# Shaping an antibody against a halobacterial integrase

Let's begin with the surface our antibody covers. The target is an integrase from Halobacteria, possibly just one domain of it. On one side of the patch runs a helical stretch rich in acidic side chains, with a tyrosine and a leucine among them. On the other, helix and loop together present arginines and a lysine.

Here is the target: MGVYKTVEQVPDYARLSHYTASYSGRDVWSEYYNAELSDAAETVEYEAGLVEESWKGHMDECGRHHALAKPADVEAWFTKLVDRMQYKRAYNPYWVRLEEFYDYLVWHTDHPHTYHPARMAAGQGGVTNEIWCFKIRER

And here is the starting antibody Fv: VH: QVQLQQSGPGLVKPSGTLSLTCAVSGASLSYGYHLSWVRQSPGRGLEWIGGIVSTGKTFYSPSLKSRVTMSVDQPKNQFSLHLTSVTAADTAVYYCARLPELVTYWGQGTLVTVSS VL: DIQLTQSPSSLSVSVGDRVTITCRASQAIKYYLAWYQQKPGKAPKLLLYAADNRPSGVPSRFSGSGSGTDFTLTISSLQPEDFATYYCQHLGLDGFFGGGTKVEIK

Modelled complex:
């Protein structure tokens, strides 16, 4: 796990933007799904599909691969989501699935991830922080 | 910005096959999908026919399961319904739909009449 | 399979009335339920999803509540444009609908 609070603190060789070419055309969400969710309940399958479509569409608009987000991409995504839904719904399933997706990437030895863009975004304030605080209040 | 445009014949003979296509614009099916067909007989309620998801799984209403198939043509960004062995009871307005969460998208509806 | 039972099947009401429509699921579905409004000759319009989330553009007089098996759509003060048929739908891999509730002018 990285200890960096901002992407600017991350050494160049470890920034996710360095890996754009090696991820081009790769469906990393499906790799995550097959590894972690293939035996999940139907409700989890339904929700994972919602998050996948929303996240991939958003990241395509950003011009970055869905596995190589900047913290600012995450903040922009949640800013759009809360225009259309309550914070509790932006938290579950959208935060929950995205957090687990990047947890998978950070933990998995086949991926170069040394920081977690969603957690980094939550640490920088804004809408992502508000959703993250909702998680803490609900515990 | 997402639009669903339906096409297909509005008249089908008894025992024939009802075939409808739904073209998606403003979003790519490569992002994943959960696509459904829904129908409504004249003056009646909404009936879910079935759906297809990007894992390749299909889910069909038990009452129609033996007669229905659905498919996705991902390069054309389209999905289709086939309902075989139709009778007058299959006369309805048929809708393709991308059903919620964030934004609900419905096709414009296609009245399909089953008549000799 | 999830079965949804809506009640009542129809209502006769006046402008300004508080309207309550219920939907009962045959098994617990958490909050995975949507509500739709449909006017004759038109495709259904989403009013609420995940039980109580109101999309942008839906008037604040529409609200939802419930979880598990029992769900409610409430219109706090009925307007002339609210005379329509309302449907609940399970939000899942299946998408079964309730039977509908027709809201008519008294």
């Amino acid at each position: 796990m990285g200890v960096y609070k901002t992407v600017e603190q991350v050494p160049d060789y470890a920034r996710l933007s360095h890996y754009t070419a090696s991820y081009s055309g790769r469906d990393v969400w499906s790799e995550y799904y097959n590894a972690e969710l293939s035996d999940a309940a139907e409700t989890v399958e339904y929700e994972a599909g919602l998050v996948e479509e929303s996240w991939k569409g958003h990241m395509d608009e950003c011009g970055r691969h869905h596995a190589l987000a900047k913290p600012a991409d995450v903040e922009a995504w949640f800013t759009k989501l809360v225009d259309r839904m309550q914070y509790k719904r932006a938290y579950n399933p959208y935060w929950v699935r995205l957090e687990e997706f990047y947890d998978y990437l950070v933990w998995h030895t086949d991926h170069p991830h040394t920081y977690h863009p969603a957690r980094m975004a939550a640490g920088q304030g804004g809408v992502t922080n508000e959703i993250w605080c909702f998680k803490i209040r609900e515990r | 910005q997402v639009q669903l445009q339906q096409s297909g014949p509005g008249l089908v003979k008894p025992s024939g096959t009802l075939s409808l296509t739904c073209a998606v614009s403003g979003a790519s099916l490569s992002y994943g999908y959960h696509l459904s067909w829904v129908r409504q007989s004249p003056g009646r309620g909404l009936e879910w026919i079935g759906g297809i998801v990007s894992t390749g799984k299909t889910f069909y209403s038990p009452s129609l399961k033996s007669r229905v198939t659905m498919s996705v043509d991902q390069p054309k960004n389209q999905f289709s319904l086939h309902l075989t062995s139709v009778t007058a009871a299959d006369t309805a307005v048929y809708y393709c739909a991308r059903l919620p969460e964030l934004v609900t998208y419905w096709g414009q509806g296609t009245l399909v009449t089953v008549s000799s | 399979d999830i079965q949804l039972t809506q009640s009542p099947s129809s209502l006769s009401v006046s402008v300004g009335d508080r309207v309550t429509i219920t939907c009962r699921a045959s098994q617990a579905i958490k909050y995975y339920l949507a509500w739709y409004q449909q006017k004759p000759g038109k495709a259904p319009k989403l009013l609420l999803y995940a039980a109580d989330n109101r999309p942008s553009g839906v008037p604040s007089r529409f609200s939802g509540s419930g979880s598990g098996t029992d769900f409610t759509l409430t219109i706090s003060s009925l307007q002339p444009e609210d005379f329509a048929t309302y449907y609940c739908q399970h939000l899942g891999l299946d998408g079964f609908f309730g039977g509908g509730t027709k809201v008519e002018i008294k």

Antibody residues carry HC or LC for the heavy or light chain, and all others belong to the target. Numbering is sequential along each chain. The structures and binding outcomes we discuss all come from computation, and none has been measured. Each step starts from the working design, the best one so far.

## HC S54N

We start in CDR-H2 with HC S54N, which is predicted to weaken binding. The serine only grazes E52, while the longer asparagine forms a hydrogen bond to it. Elsewhere, however, HC K57 loses its packing against E45, and LC N53 against Q86. Those losses may outweigh the new bond, and we keep serine.

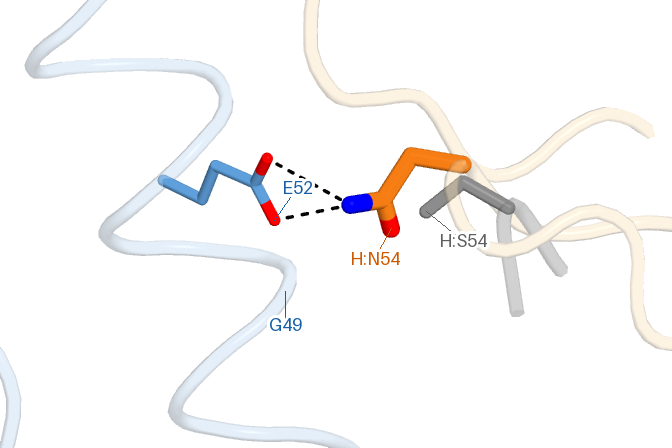
HC S54N is shown with target G49 and E52, with the old side chain gray, the new one orange and the target residues blue. Here and below, any dashes link polar atoms that lie close in one sampled model; the discussion ignores those that don't recur across predictions.

## LC N53D

LC N53D, in CDR-L2, leaves predicted binding about the same. The asparagine rests against Q86 and hydrogen-bonds to its backbone. Aspartate also packs and bonds there, and adds a salt bridge to R89. CDR-L1 picks up contacts too, but HC K57 and HC R98 lose packing on E45 and E53. The gains and losses seem to cancel, so asparagine stays.

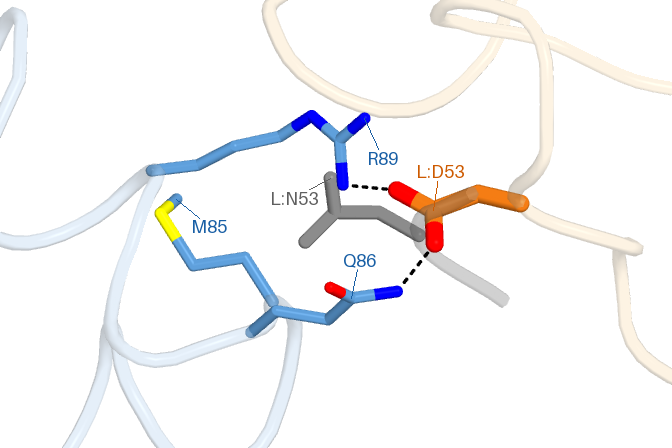
LC N53D appears beside target M85, Q86 and R89.

## HC H34Y

With HC H34Y, in CDR-H1, the antibody is predicted to bind far worse. The histidine lies against Y46. The variant cannot be placed reliably on the target, so we have no new contacts to read. Perhaps the larger ring does not fit. We retain histidine.

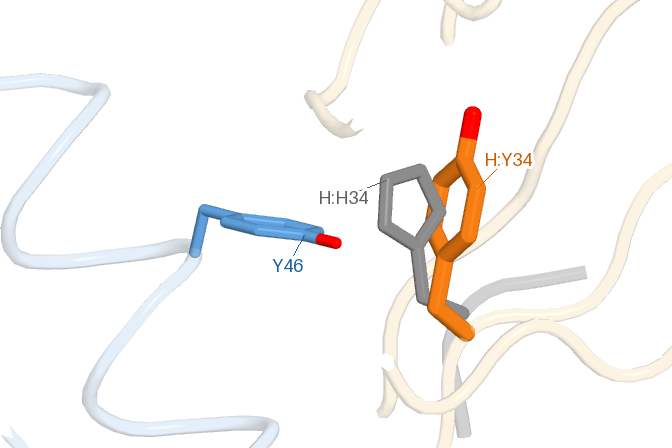
HC H34Y is drawn with target Y46.

## LC D52R

The charge reversal LC D52R, in CDR-L2, is predicted to diminish binding sharply. The aspartate forms a salt bridge with K88. The variant's binding geometry is uncertain, but arginine would presumably turn that attraction into repulsion. Aspartate remains.

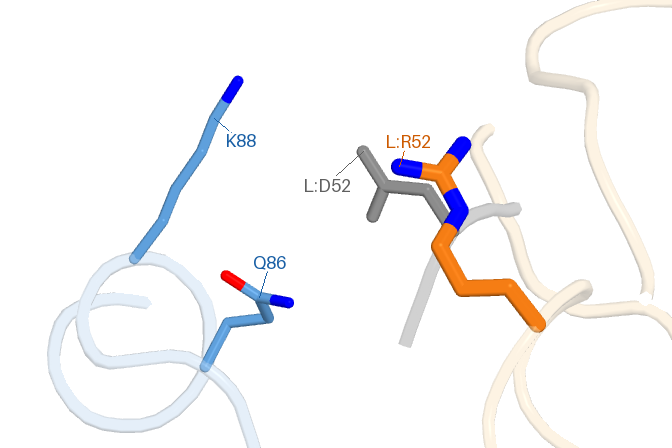
Target Q86 and K88 accompany LC D52R.

## LC L93P

Moving to CDR-L3, LC L93P is predicted to weaken binding greatly. The leucine nestles against E42, E45 and Y46. No dependable model of the complex emerges with proline, which could both remove that packing and distort the loop's backbone. We stay with leucine.

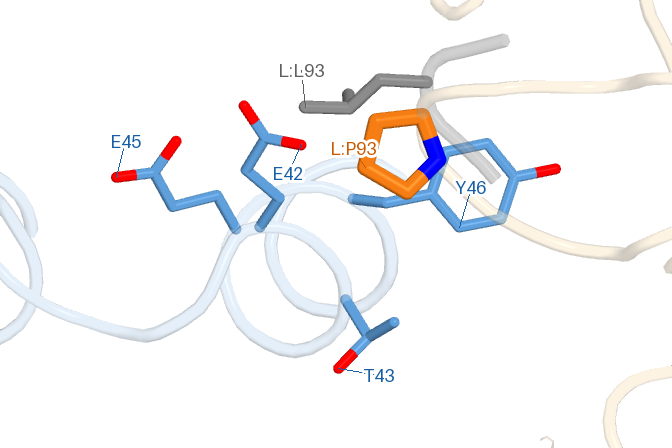
LC L93P is shown with target E42, T43, E45 and Y46.

## LC D94R

Next door, LC D94R is predicted to strengthen binding greatly. The aspartate has no lasting contact with the target, whereas arginine forms a salt bridge with E42. Replacing a negative charge with a positive one beside an acidic helix is a plausible reason for the gain.

The wider interface shifts as well. HC T55 meets target Y33, LC K30 pairs with E47, and LC Y31 hydrogen-bonds to R89. Meanwhile, HC R98 loses packing on E53, and HC E101 gives up its bridge to R89 and its packing on Y94. This becomes the working design.

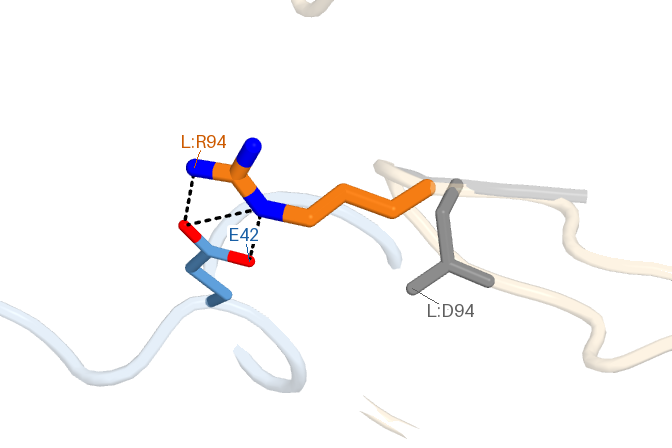
LC D94R appears with target E42.

## LC L91F

In the same loop, LC L91F is predicted to bind much worse. Both side chains lean on Y46, but the recently gained contacts of HC T55 with target Y33 and of the LC Y31 hydroxyl group with R89 disappear. The bulkier ring may nudge the interface, although the contacts hardly explain so large a drop. Leucine stays.

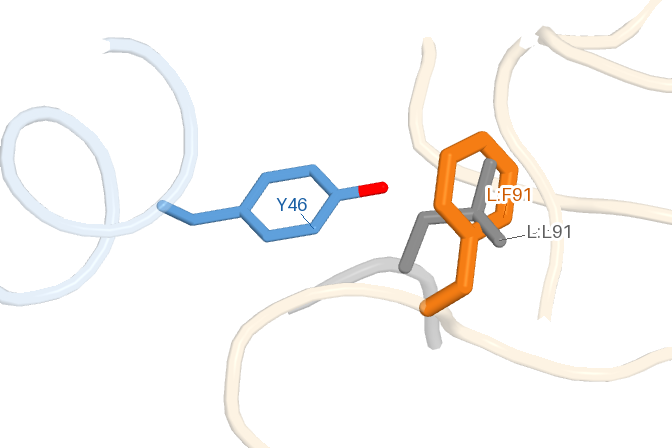
Target Y46 is drawn beside LC L91F.

## LC R94F

Returning to the new arginine, LC R94F is predicted to diminish binding. The bridge to E42 goes, phenylalanine finds no steady partner, and LC N53 loses its packing against Q86. This supports the idea that the position benefits from positive charge more than from size. We carry arginine forward.

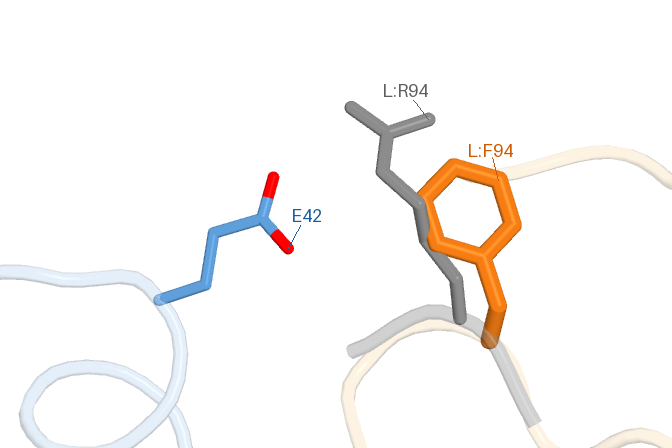
LC R94F is shown with target E42.

## LC L93N

The substitution LC L93N is predicted to weaken binding severely. Asparagine trades the leucine's packing across E42, E45 and Y46 for a hydrogen bond to E45. HC E101 recovers its bridge to R89, but HC T55, HC K57 and LC Y31 all lose contacts. Taken with proline, this suggests that the site favors leucine's nonpolar surface, which we keep. Remember that even glutamates have hydrocarbon stems to pack against.

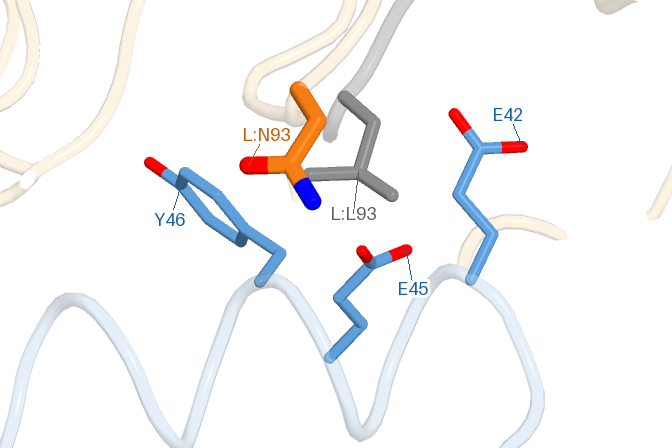
LC L93N appears with target E42, E45 and Y46.

## HC E101Y

Over in CDR-H3, HC E101Y is predicted to bind worse. In the working design, the glutamate just brushes L50 and Y94. Tyrosine settles against L50, but packing is lost between HC Y31 and E53, and between HC T55 and target Y33. Accommodating the ring may cost more than it returns, and we leave it behind.

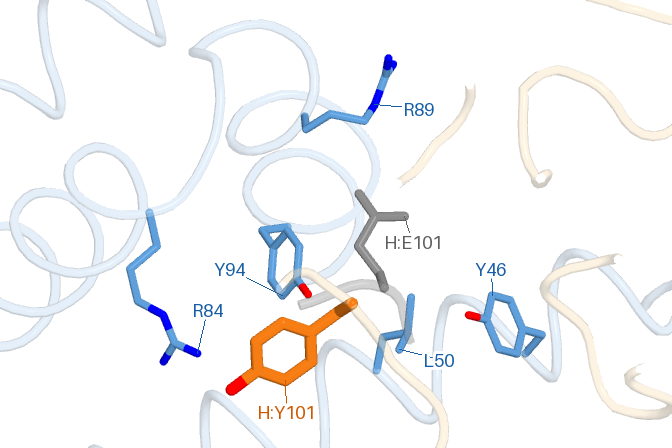
HC E101Y is drawn among target Y46, L50, R84, R89 and Y94.

## HC E101Q

At the same position, HC E101Q makes essentially no difference to predicted binding. Glutamine also lies against L50, without changing contacts elsewhere. So the negative charge seems dispensable in this setting, and reaching L50 is apparently not enough to help. The working design keeps glutamate.

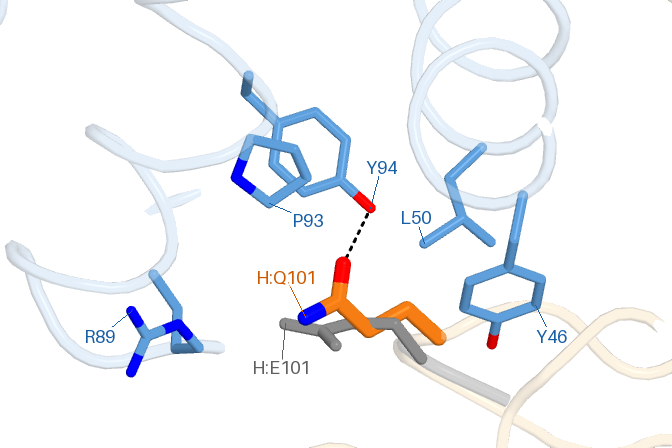
HC E101Q is shown with target Y46, L50, R89, P93 and Y94.

## LC Y31F

In CDR-L1, LC Y31F is predicted to boost binding. The tyrosine packs against R89 and hydrogen-bonds both to it and to the backbone of N92. Phenylalanine gives up those bonds and rests against both residues, while HC T55 loses its packing on target Y33.

Why might losing hydrogen bonds help? A hydroxyl must shed water to enter an interface, and its bonds here may not repay that cost. Phenylalanine joins the working design.

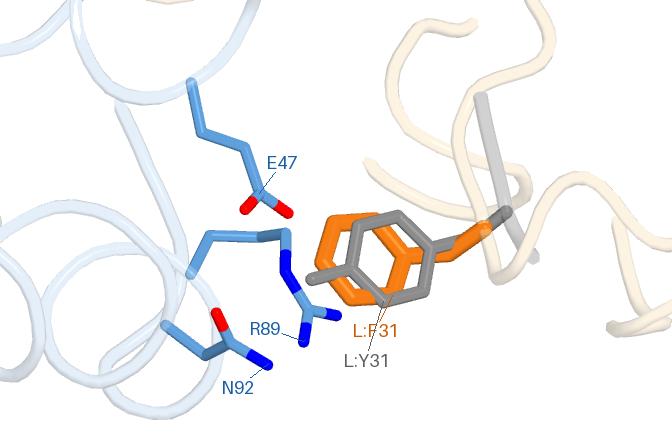
Target E47, R89 and N92 are drawn with LC Y31F.

## LC K30R

The neighboring substitution LC K30R is predicted to weaken binding. Lysine and arginine each form a salt bridge with E47, and nothing changes elsewhere, so the contacts leave this result unexplained. We keep lysine.

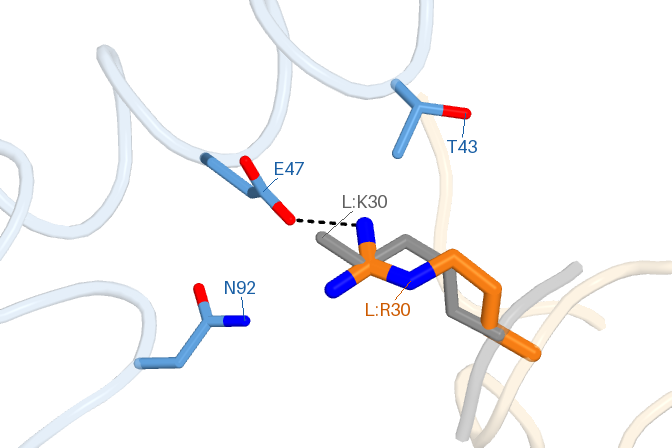
LC K30R appears with target T43, E47 and N92.

## HC Y31S/Y33F/P100F

Changing CDR-H1 and CDR-H3 together, HC Y31S/Y33F/P100F is predicted to diminish binding. HC Y31 spreads over E53, K56, G57 and D60 and hydrogen-bonds to D60, whereas serine only skims E53. Either ring at HC position 33 scarcely reaches E53. HC F100 replaces the proline's faint touch on E53 with packing against Y46, G49, L50 and E53.

HC L102 gains packing on R84, but HC H34 and HC K57 lose theirs on Y46 and E45, and LC Y49 loses its bond to the R84 backbone. We cannot blame any single substitution, and none is retained in this step.

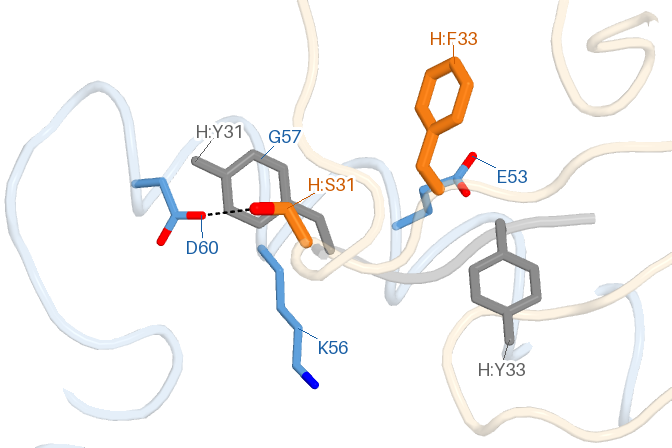
HC Y31S/Y33F is shown with target E53, K56, G57 and D60.

## HC Y31S/L99E/P100F

Changing the same loops, HC Y31S/L99E/P100F is predicted to strengthen binding. HC S31 lacks the tyrosine's broad packing but keeps a hydrogen bond to D60. Where HC L99 hardly reaches L50, glutamate packs against Y46 and hydrogen-bonds to it. HC F100 now sits over E53 and S54. The backbone of HC E101 and framework residue LC Y49 gain hydrogen bonds to R84, while LC L91 loses its packing on Y46.

It is tempting to credit the new glutamate, but the two combinations also differ at HC position 33, so neither change is isolated. We carry all three substitutions forward together.

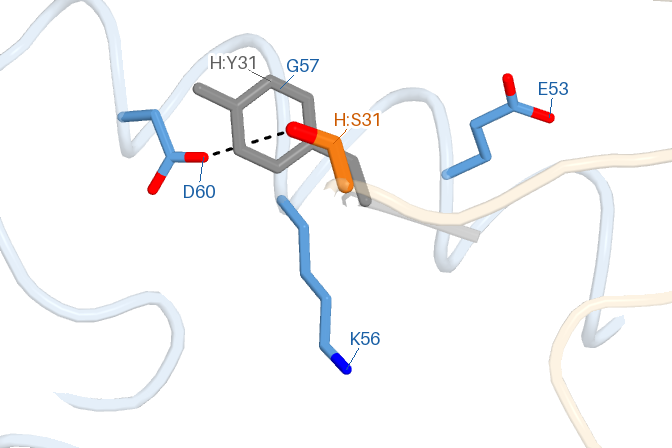
HC Y31S is drawn with target E53, K56, G57 and D60.

## HC Y31S/L99E/P100F with LC Y31F/D94R

These five substitutions make up our best design, which is predicted to bind far better than the starting antibody and has a confidently modelled interface.

Here is its sequence: VH: QVQLQQSGPGLVKPSGTLSLTCAVSGASLSSGYHLSWVRQSPGRGLEWIGGIVSTGKTFYSPSLKSRVTMSVDQPKNQFSLHLTSVTAADTAVYYCAREFELVTYWGQGTLVTVSS VL: DIQLTQSPSSLSVSVGDRVTITCRASQAIKFYLAWYQQKPGKAPKLLLYAADNRPSGVPSRFSGSGSGTDFTLTISSLQPEDFATYYCQHLGLRGFFGGGTKVEIK

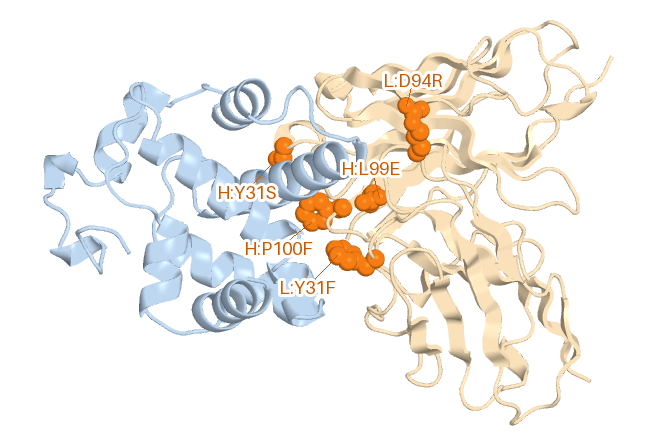
The whole final complex shows the target in pale blue and the antibody in pale orange, with side chains that differ from the start as orange spheres.

So what does this target want? Along the acidic helix, the predictions favor positive partners: LC R94 for E42, HC K57 for E45, LC K30 for E47 and HC R98 for E53. The clearest evidence is at LC position 94, and at LC position 30 lysine is preferred to arginine. On the basic side, they favor acidic LC D52 opposite K88 and a nonpolar ring, LC F31, against R89 and N92, with LC Y49 and LC N53 bonding to the target's backbone.

Around Y46, they favor histidine at HC position 34 and leucines at LC positions 91 and 93. As a set, they also favor small, polar HC S31 at D60, hydrogen-bonding HC E99 at Y46 and aromatic HC F100 over E53 and S54.

They argue against larger rings at HC positions 34 and 101 or LC position 91, a positive charge facing K88, and proline or asparagine in place of LC L93. On this surface, a new hydrogen bond that comes at the expense of existing packing tends to be a poor trade for predicted binding.